# Mutating a minibinder against a peptidyl-prolyl isomerase

The starting design is an 88-residue minibinder that lays its β-sheet against a peptidyl-prolyl cis-trans isomerase from Sphingomonadales. All structures here are computer models, and the effects on binding are predicted from them, not measured.

Target sequence: MKKALTIFAALSFAIPAAAQDGPEAGAAGSLAWHNNQQSALHILSAADGWHRLEGGVMFRRIAGGGTGPAPTVADEVTLHYTGSFTDGEVFDNSVSRGEPATFPLSRLVEGWQIAVPYMGVGDTAEIVIPAEKAYGLDGRGPIPGGATLLFTIELLGVPSKGV

Starting binder: MKVKIIYIGDTKLKVMVGEDWAYVLLTNPKIDMVYSLFKEKEEGKTKEELIEDVIEEMRKSKKILSEFFDSVEEFLELLKEILKELFQ

Structure prediction before any mutation:
């Protein structure tokens, strides 16, 4: 059974292995760690298909044509996602709970509100979100303050649009 | 914030707790699977009630957890003890 799990393996895109010196001084919040969080955004290039959106959110469609129905922030969205840190560690995954997640997009982190409307149903996209558009300087739960977050999102539906 | 990491065969279990939250991460690269749960304590609930909420929510995912473990109930008993230890 590898269909959904193949997406997880793809999360180890270029940043985790090469960019991670380990927890450089071991700790979220160190200068080295902070520099790593910023570097994860700055190494993403247009030549590799990355687009810079509002607030420094980085976006790259990796599957789908961008032609399916697109949500607005006012819509609910049905999606699968995997979220990871810059070292490649996954911190959250919707597939592991056995069902796609459906949420009002307006209640999700701001970086998703910025990026997901660029997706059409049937797309898969990679999104890299600076802390200012995610959980800020305070963080939340396992997410340290100041963390850059990497997401792979598969947009499965926009219920208000019949799909 | 407290954390405990245990390896059960090829599965890595990471458990984290804060004042009002718990987090569980299972990773097994051999089967390409990840399971995560983040749960915040509701207003008026105790830490023990949060622990029970975590266990009950994970039990709803028994089918998925059986990919990681032969006995999901034995795993959930271990997880409960880890959560109790971390919340001390």

The binder's fourth strand runs along the target, with V34 against target V90 and N93, and S36 hydrogen-bonded to target D92 and R97. Binder M16, W21, Y23 and F38 gather around the target's R140–G141–P142 loop. Binder K14 and E40 form salt bridges with target E89 and R140, respectively.

## Step 1: K14Y, Y35L, I64Y

Binder K14 pairs with target E89, while Y35 grazes target S96 and R97 and I64 rests against them. What do K14Y, Y35L and I64Y do together?

Predicted affinity falls sharply, and no reliable pose emerges. The lost salt bridge or the extra bulk at position 64 may be responsible.

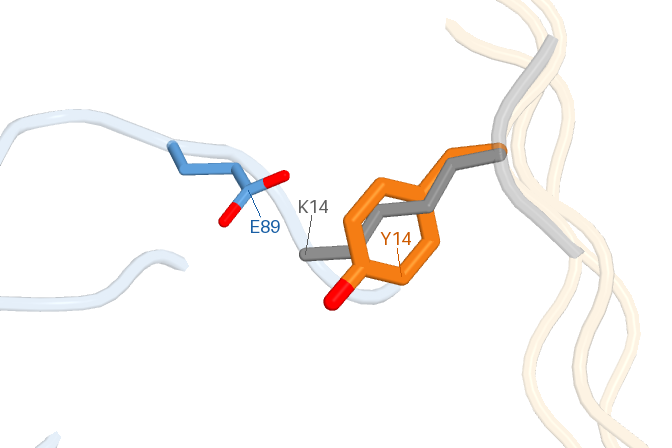
K14Y overlaid on the earlier pose near target E89, with the old side chain gray, the new one orange and target residues blue. Each close-up shows one of several predicted models, with close polar atoms joined by dashes; the text counts only contacts that most of the models share.

## Step 2: Y23F, L25P, E40Q

Binder Y23 hydrogen-bonds to the backbone of target F91, L25 brushes target E89 and V90, and E40 pairs with target R140. How do Y23F, L25P and E40Q fare?

The variant is predicted to bind far worse and cannot be placed with confidence. It loses a hydroxyl and a charge, and proline probably disrupts the third strand.

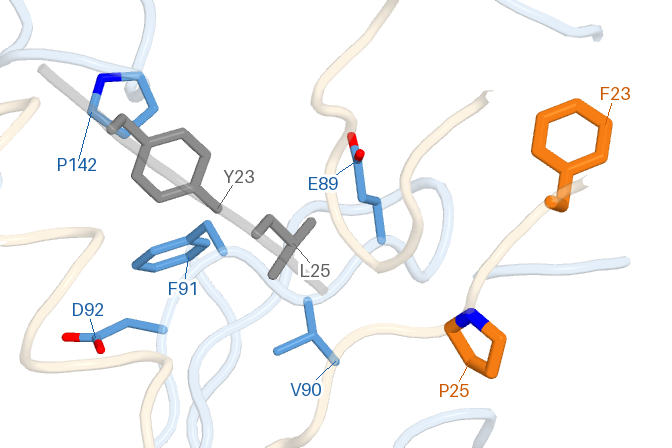
Y23F and L25P on the earlier pose, near target E89, V90 and F91.

## Step 3: Y35E, S36E, F38D

Beside the lightly engaged Y35, binder S36 bonds to target D92 and F38 covers the target's R140–P142 loop. What follows from Y35E, S36E and F38D?

The predicted effect is strongly negative, with no dependable pose. Glutamate at 36 may repel target D92, and aspartate lacks the broad face of a ring.

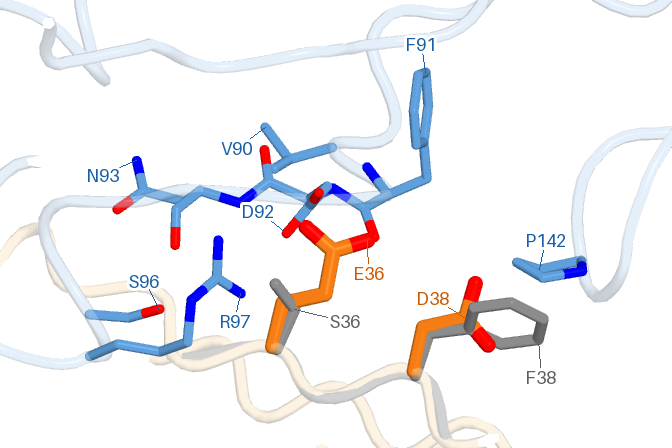
F38D and S36E on the earlier pose, near target D92, R97 and P142.

## Step 4: Y35N

Binder Y35 only skims target S96 and R97. Does Y35N alone matter?

Predicted affinity is about unchanged, so the start remains the running best. The pose shifts and N35 just reaches target S96, suggesting that the ring contributes little here.

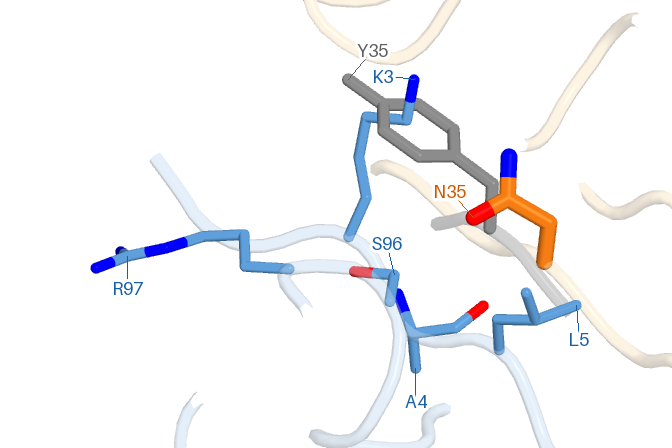
Y35N beside target S96 and R97.

## Step 5: I31S, D32E, E40L

Binder loop residue I31 has no steady partner, while D32 and E40 form salt bridges with target K2 and R140. What happens with I31S, D32E and E40L?

The variant comes out far behind in the prediction, its pose uncertain. D32E keeps its charge, so the lost pairing with target R140 is a likelier cause, though it is not isolated.

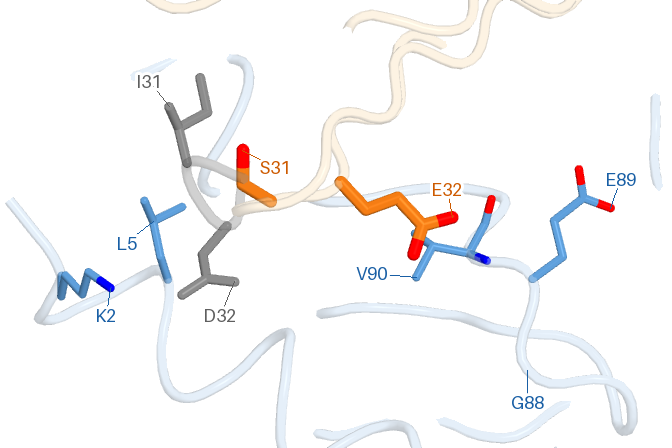
D32E and I31S on the earlier pose, near target K2 and E89.

## Step 6: W21A, Y23F, L25M

On the binder's third strand, W21 lies against target G141 and P142, Y23 bonds to target F91, and L25 grazes target E89 and V90. Where do W21A, Y23F and L25M lead?

Predicted affinity decreases steeply, and no convincing pose forms. Removing the indole and the hydroxyl plausibly costs both loop packing and a hydrogen bond.

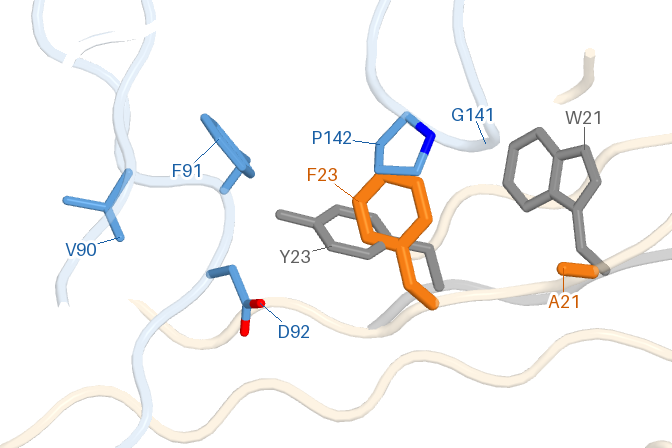
Y23F and W21A on the earlier pose, near target F91, G141 and P142.

## Step 7: K14N, E40D, I64R

Binder K14 and E40 pair with target E89 and R140, and I64 meets target S96 and R97. What is the effect of K14N, E40D and I64R?

This design is predicted to bind much worse, without a trustworthy pose. Asparagine is uncharged, aspartate may fall short of its partner, and arginine may repel target R97.

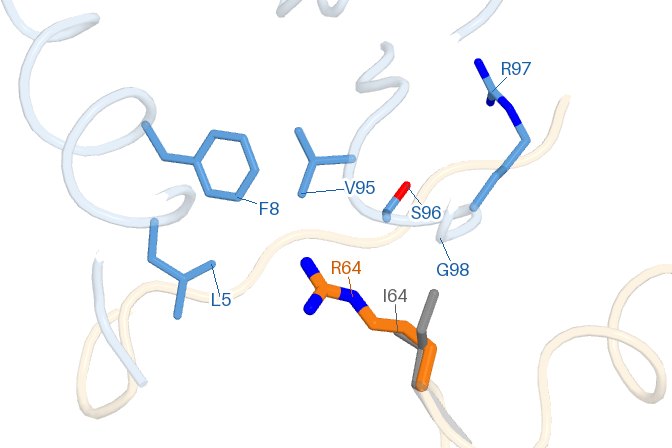
I64R on the earlier pose, near target S96 and R97.

## Step 8: Y35D, S36D, F38Q

Binder Y35 brushes target S96 and R97, S36 bonds to target D92, and F38 rests on the target's R140–P142 loop. How do Y35D, S36D and F38Q compare?

Predicted affinity falls a long way, and the pose is unresolved. An acid facing target D92 and a missing aromatic ring are again plausible causes.

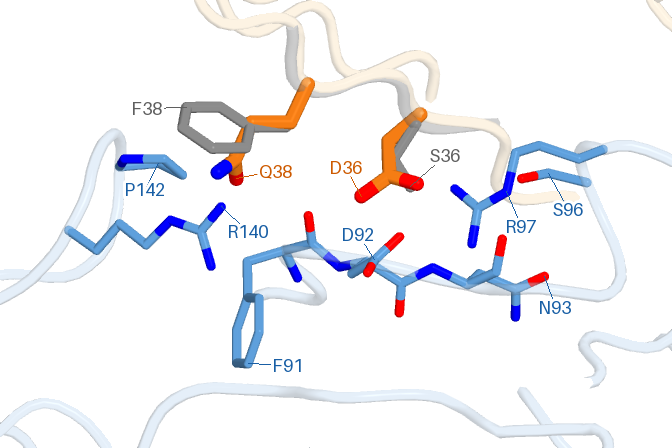
F38Q and S36D on the earlier pose, near target D92, R140 and P142.

## Step 9: M33K, Y35L, F38Y

Binder M33 makes no steady contact, Y35 skims target S96 and R97, and F38 covers the target loop. What do M33K, Y35L and F38Y bring?

The prediction comes out about level, and the mutations are not kept. In a shifted pose, K33 has no partner, L35 meets target S96, and Y38 still covers target R140, G141 and P142. Either ring appears to suit that loop.

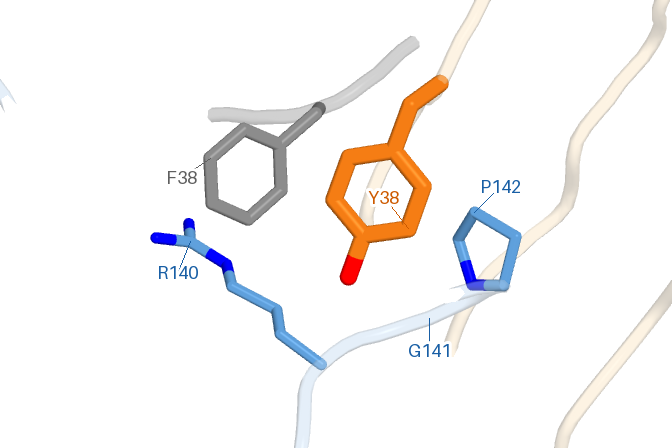
F38Y beside target R140, G141 and P142.

## Step 10: M1S

M1, at the binder's N-terminus, has no lasting contact with the target. Does M1S change anything?

Predicted affinity rises, and this variant becomes the running best. The pose shifts, but S1 has no steady partner either, so the contacts do not explain the gain.

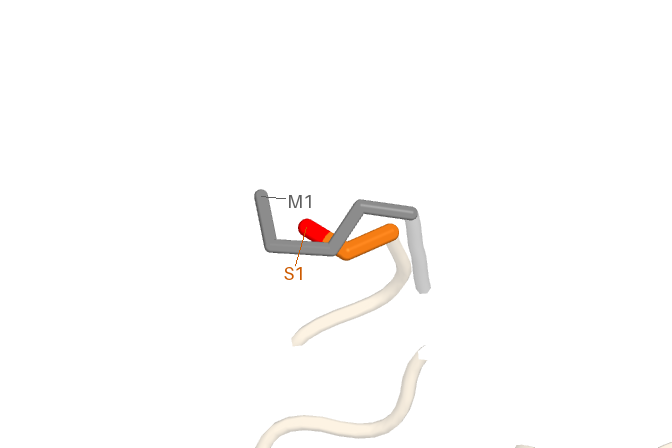
M1S, with no target residue close enough to draw.

## Step 11: F38V

Binder F38 lies across target R140, G141 and P142. What does F38V do alone?

The predicted effect is large and negative, leaving no reliable pose. Valine is hydrophobic too, so the loop probably needs the reach and flat face of a ring.

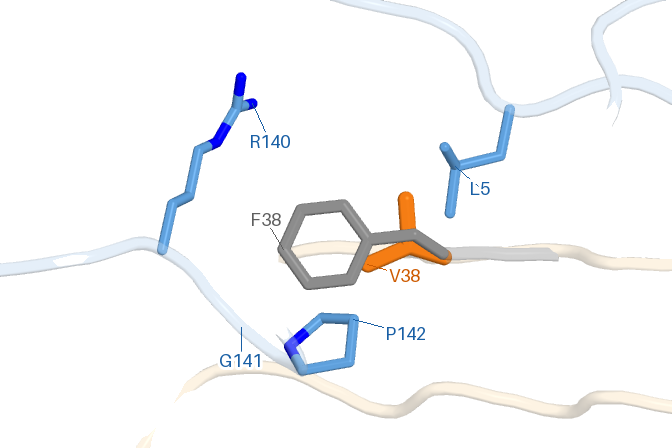
F38V on the earlier pose, near target R140, G141 and P142.

## Step 12: K14Q, V34Y, Y35W

Binder K14 pairs with target E89, V34 sits against target V90 and N93, and Y35 now lacks a steady contact. How do K14Q, V34Y and Y35W turn out?

They come out far behind the running best in the prediction, with no credible pose. Glutamine gives up the charge, and the larger rings may crowd the strand away from the target.

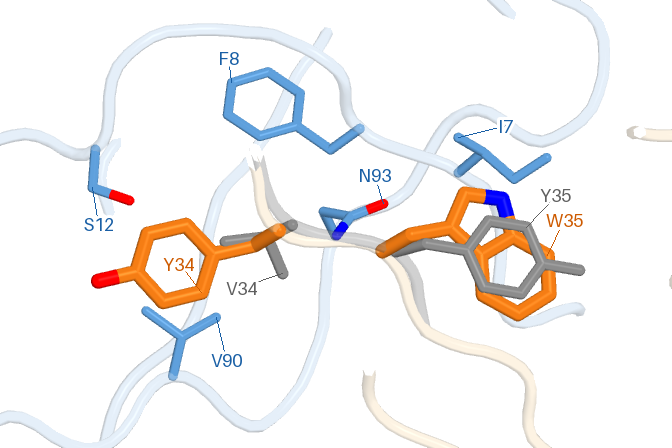
V34Y and Y35W on the earlier pose, near target F8, V90 and N93.

## Step 13: Y35L, F38L, L78E

Binder F38 spans the target loop, while Y35 and third-helix L78 have no steady partners. What comes of Y35L, F38L and L78E?

Predicted affinity decreases. The pose shifts and L35 meets target S96, but L38 retains only target P142. Thinner loop coverage would fit the F38V result, although the new charge in the helix could also contribute.

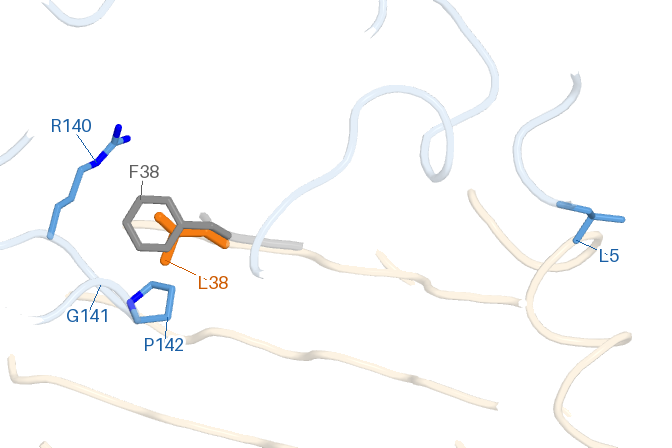
F38L beside target R140, G141 and P142.

## Step 14: E40R

Binder E40 forms a salt bridge with target R140. What happens with E40R?

The variant is predicted to bind worse. In the shifted pose, R40 lies close to target R140, and repulsion in place of attraction likely outweighs the packing that binder I64 gains against target R97.

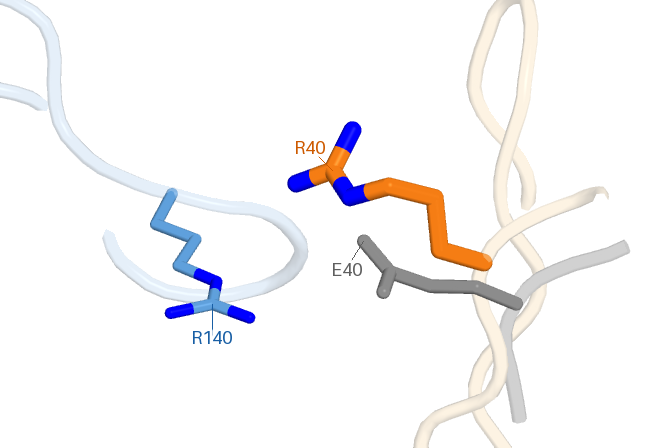
E40R beside target R140.

## Step 15: D32W, V34D, S61H

Binder D32 now grazes target L11 and S12, V34 meets target V90 and N93, and loop residue S61 has no steady partner. How do D32W, V34D and S61H fare?

Predicted affinity falls heavily, and the binder's placement is uncertain. Burying a charge against target V90 is one likely cost, but the mutations cannot be separated.

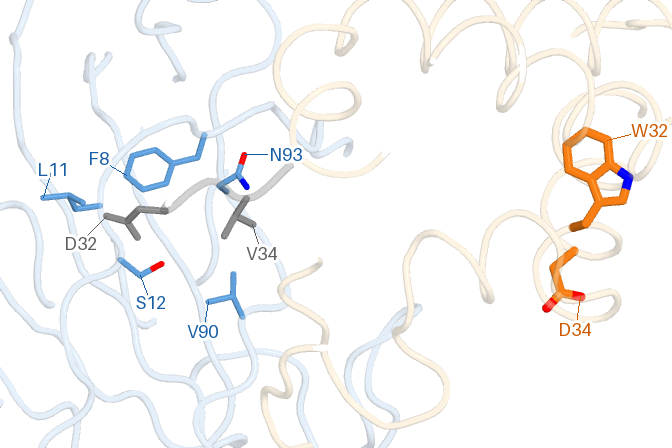
V34D and D32W on the earlier pose, near target L11, V90 and N93.

## Step 16: L37A, K39L, F68M

Binder L37 brushes target L5, while K39 and second-helix F68 make no lasting target contact. What do L37A, K39L and F68M do?

Predicted affinity increases, and all three join M1S in the running best. None of the new residues steadily touches the target, but the pose shifts. The backbones of binder V34 and S36 gain hydrogen bonds to target S96 and R97, respectively, and F38 reaches target F8. The benefit may be indirect, through a better-seated fourth strand.

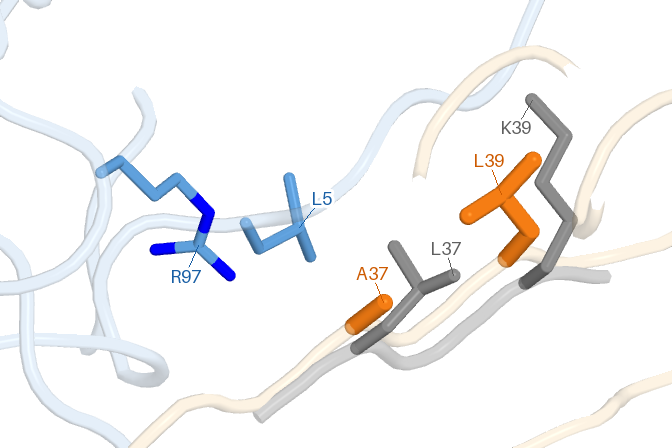
L37A and K39L with target L5 and R97.

## Step 17: A37W

The binder's new A37 has no steady target partner. What is the effect of A37W?

This variant comes out behind in the prediction. W37 finds no lasting contact, and as the pose shifts, binder V34 loses its packing against target N93, as does I64 against target S96. The bulk may unseat the strand with nothing here to compensate.

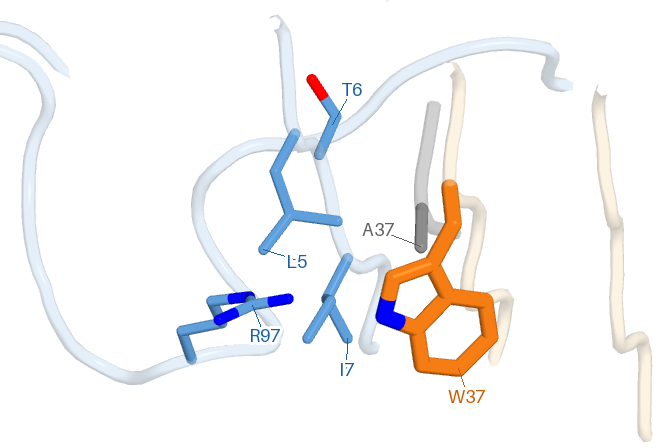
A37W with target L5, T6, I7 and R97.

## Step 18: M33K, A37W, S61E

Binder M33 now grazes target S96, while A37 and S61 lack steady partners. Where do M33K, A37W and S61E lead?

The design is predicted to bind far better and becomes the running best. K33 lies against target S96 and hydrogen-bonds to its backbone. E61 packs and forms a salt bridge with target R97, which W37 only brushes. The shifted pose also pairs binder K12 with target E89 and adds a bond from the V34 backbone to target N93, although the packing losses of step 17 recur.

Since A37W alone is unfavorable and M33K belongs to a neutral combination in step 9, the new charge pair at E61 is an attractive explanation. No variant isolates it, however, and the three mutations may depend on one another.

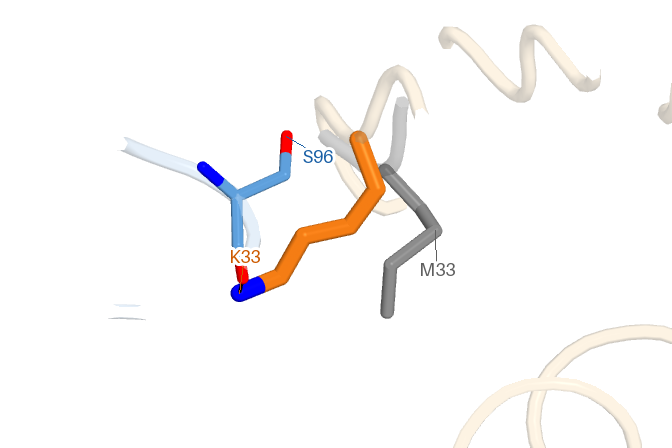
M33K beside target S96, with the old binder overlaid on the new pose.

## The resulting design

The overall best carries M1S, M33K, L37W (by way of alanine), K39L, S61E and F68M. It is predicted to bind far better than the start, with a confidently modelled interface.

Final binder: SKVKIIYIGDTKLKVMVGEDWAYVLLTNPKIDKVYSWFLEKEEGKTKEELIEDVIEEMRKEKKILSEMFDSVEEFLELLKEILKELFQ

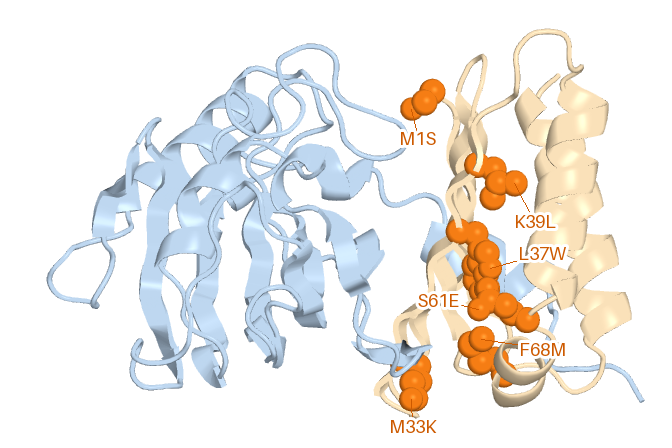
The final complex, with the target pale blue, the binder pale orange and side chains that differ from the start as orange spheres.

## What this target wants

The predictions favor aromatic cover for the target's R140–P142 loop. The clearest case is binder position 38, where phenylalanine serves and tyrosine appears tolerated, supported by M16, W21 and Y23. They also favor compact V34 and S36 on a strand hydrogen-bonded along the target's F91–R97 stretch, with the Y23 hydroxyl and K33 bonding to target backbone, though this evidence comes from combined mutations.

Complementary charges complete the modelled interface: binder K12 and K14 for target E89, E40 for target R140, and E61 for target R97. Binder position 35 is comparatively permissive.

The predictions disfavor a small aliphatic residue at binder position 38 and a positive charge at 40. Less directly, they argue against acids at 34 or 36, a large ring at 34, proline in the third strand, and giving up W21 or the charge of K14.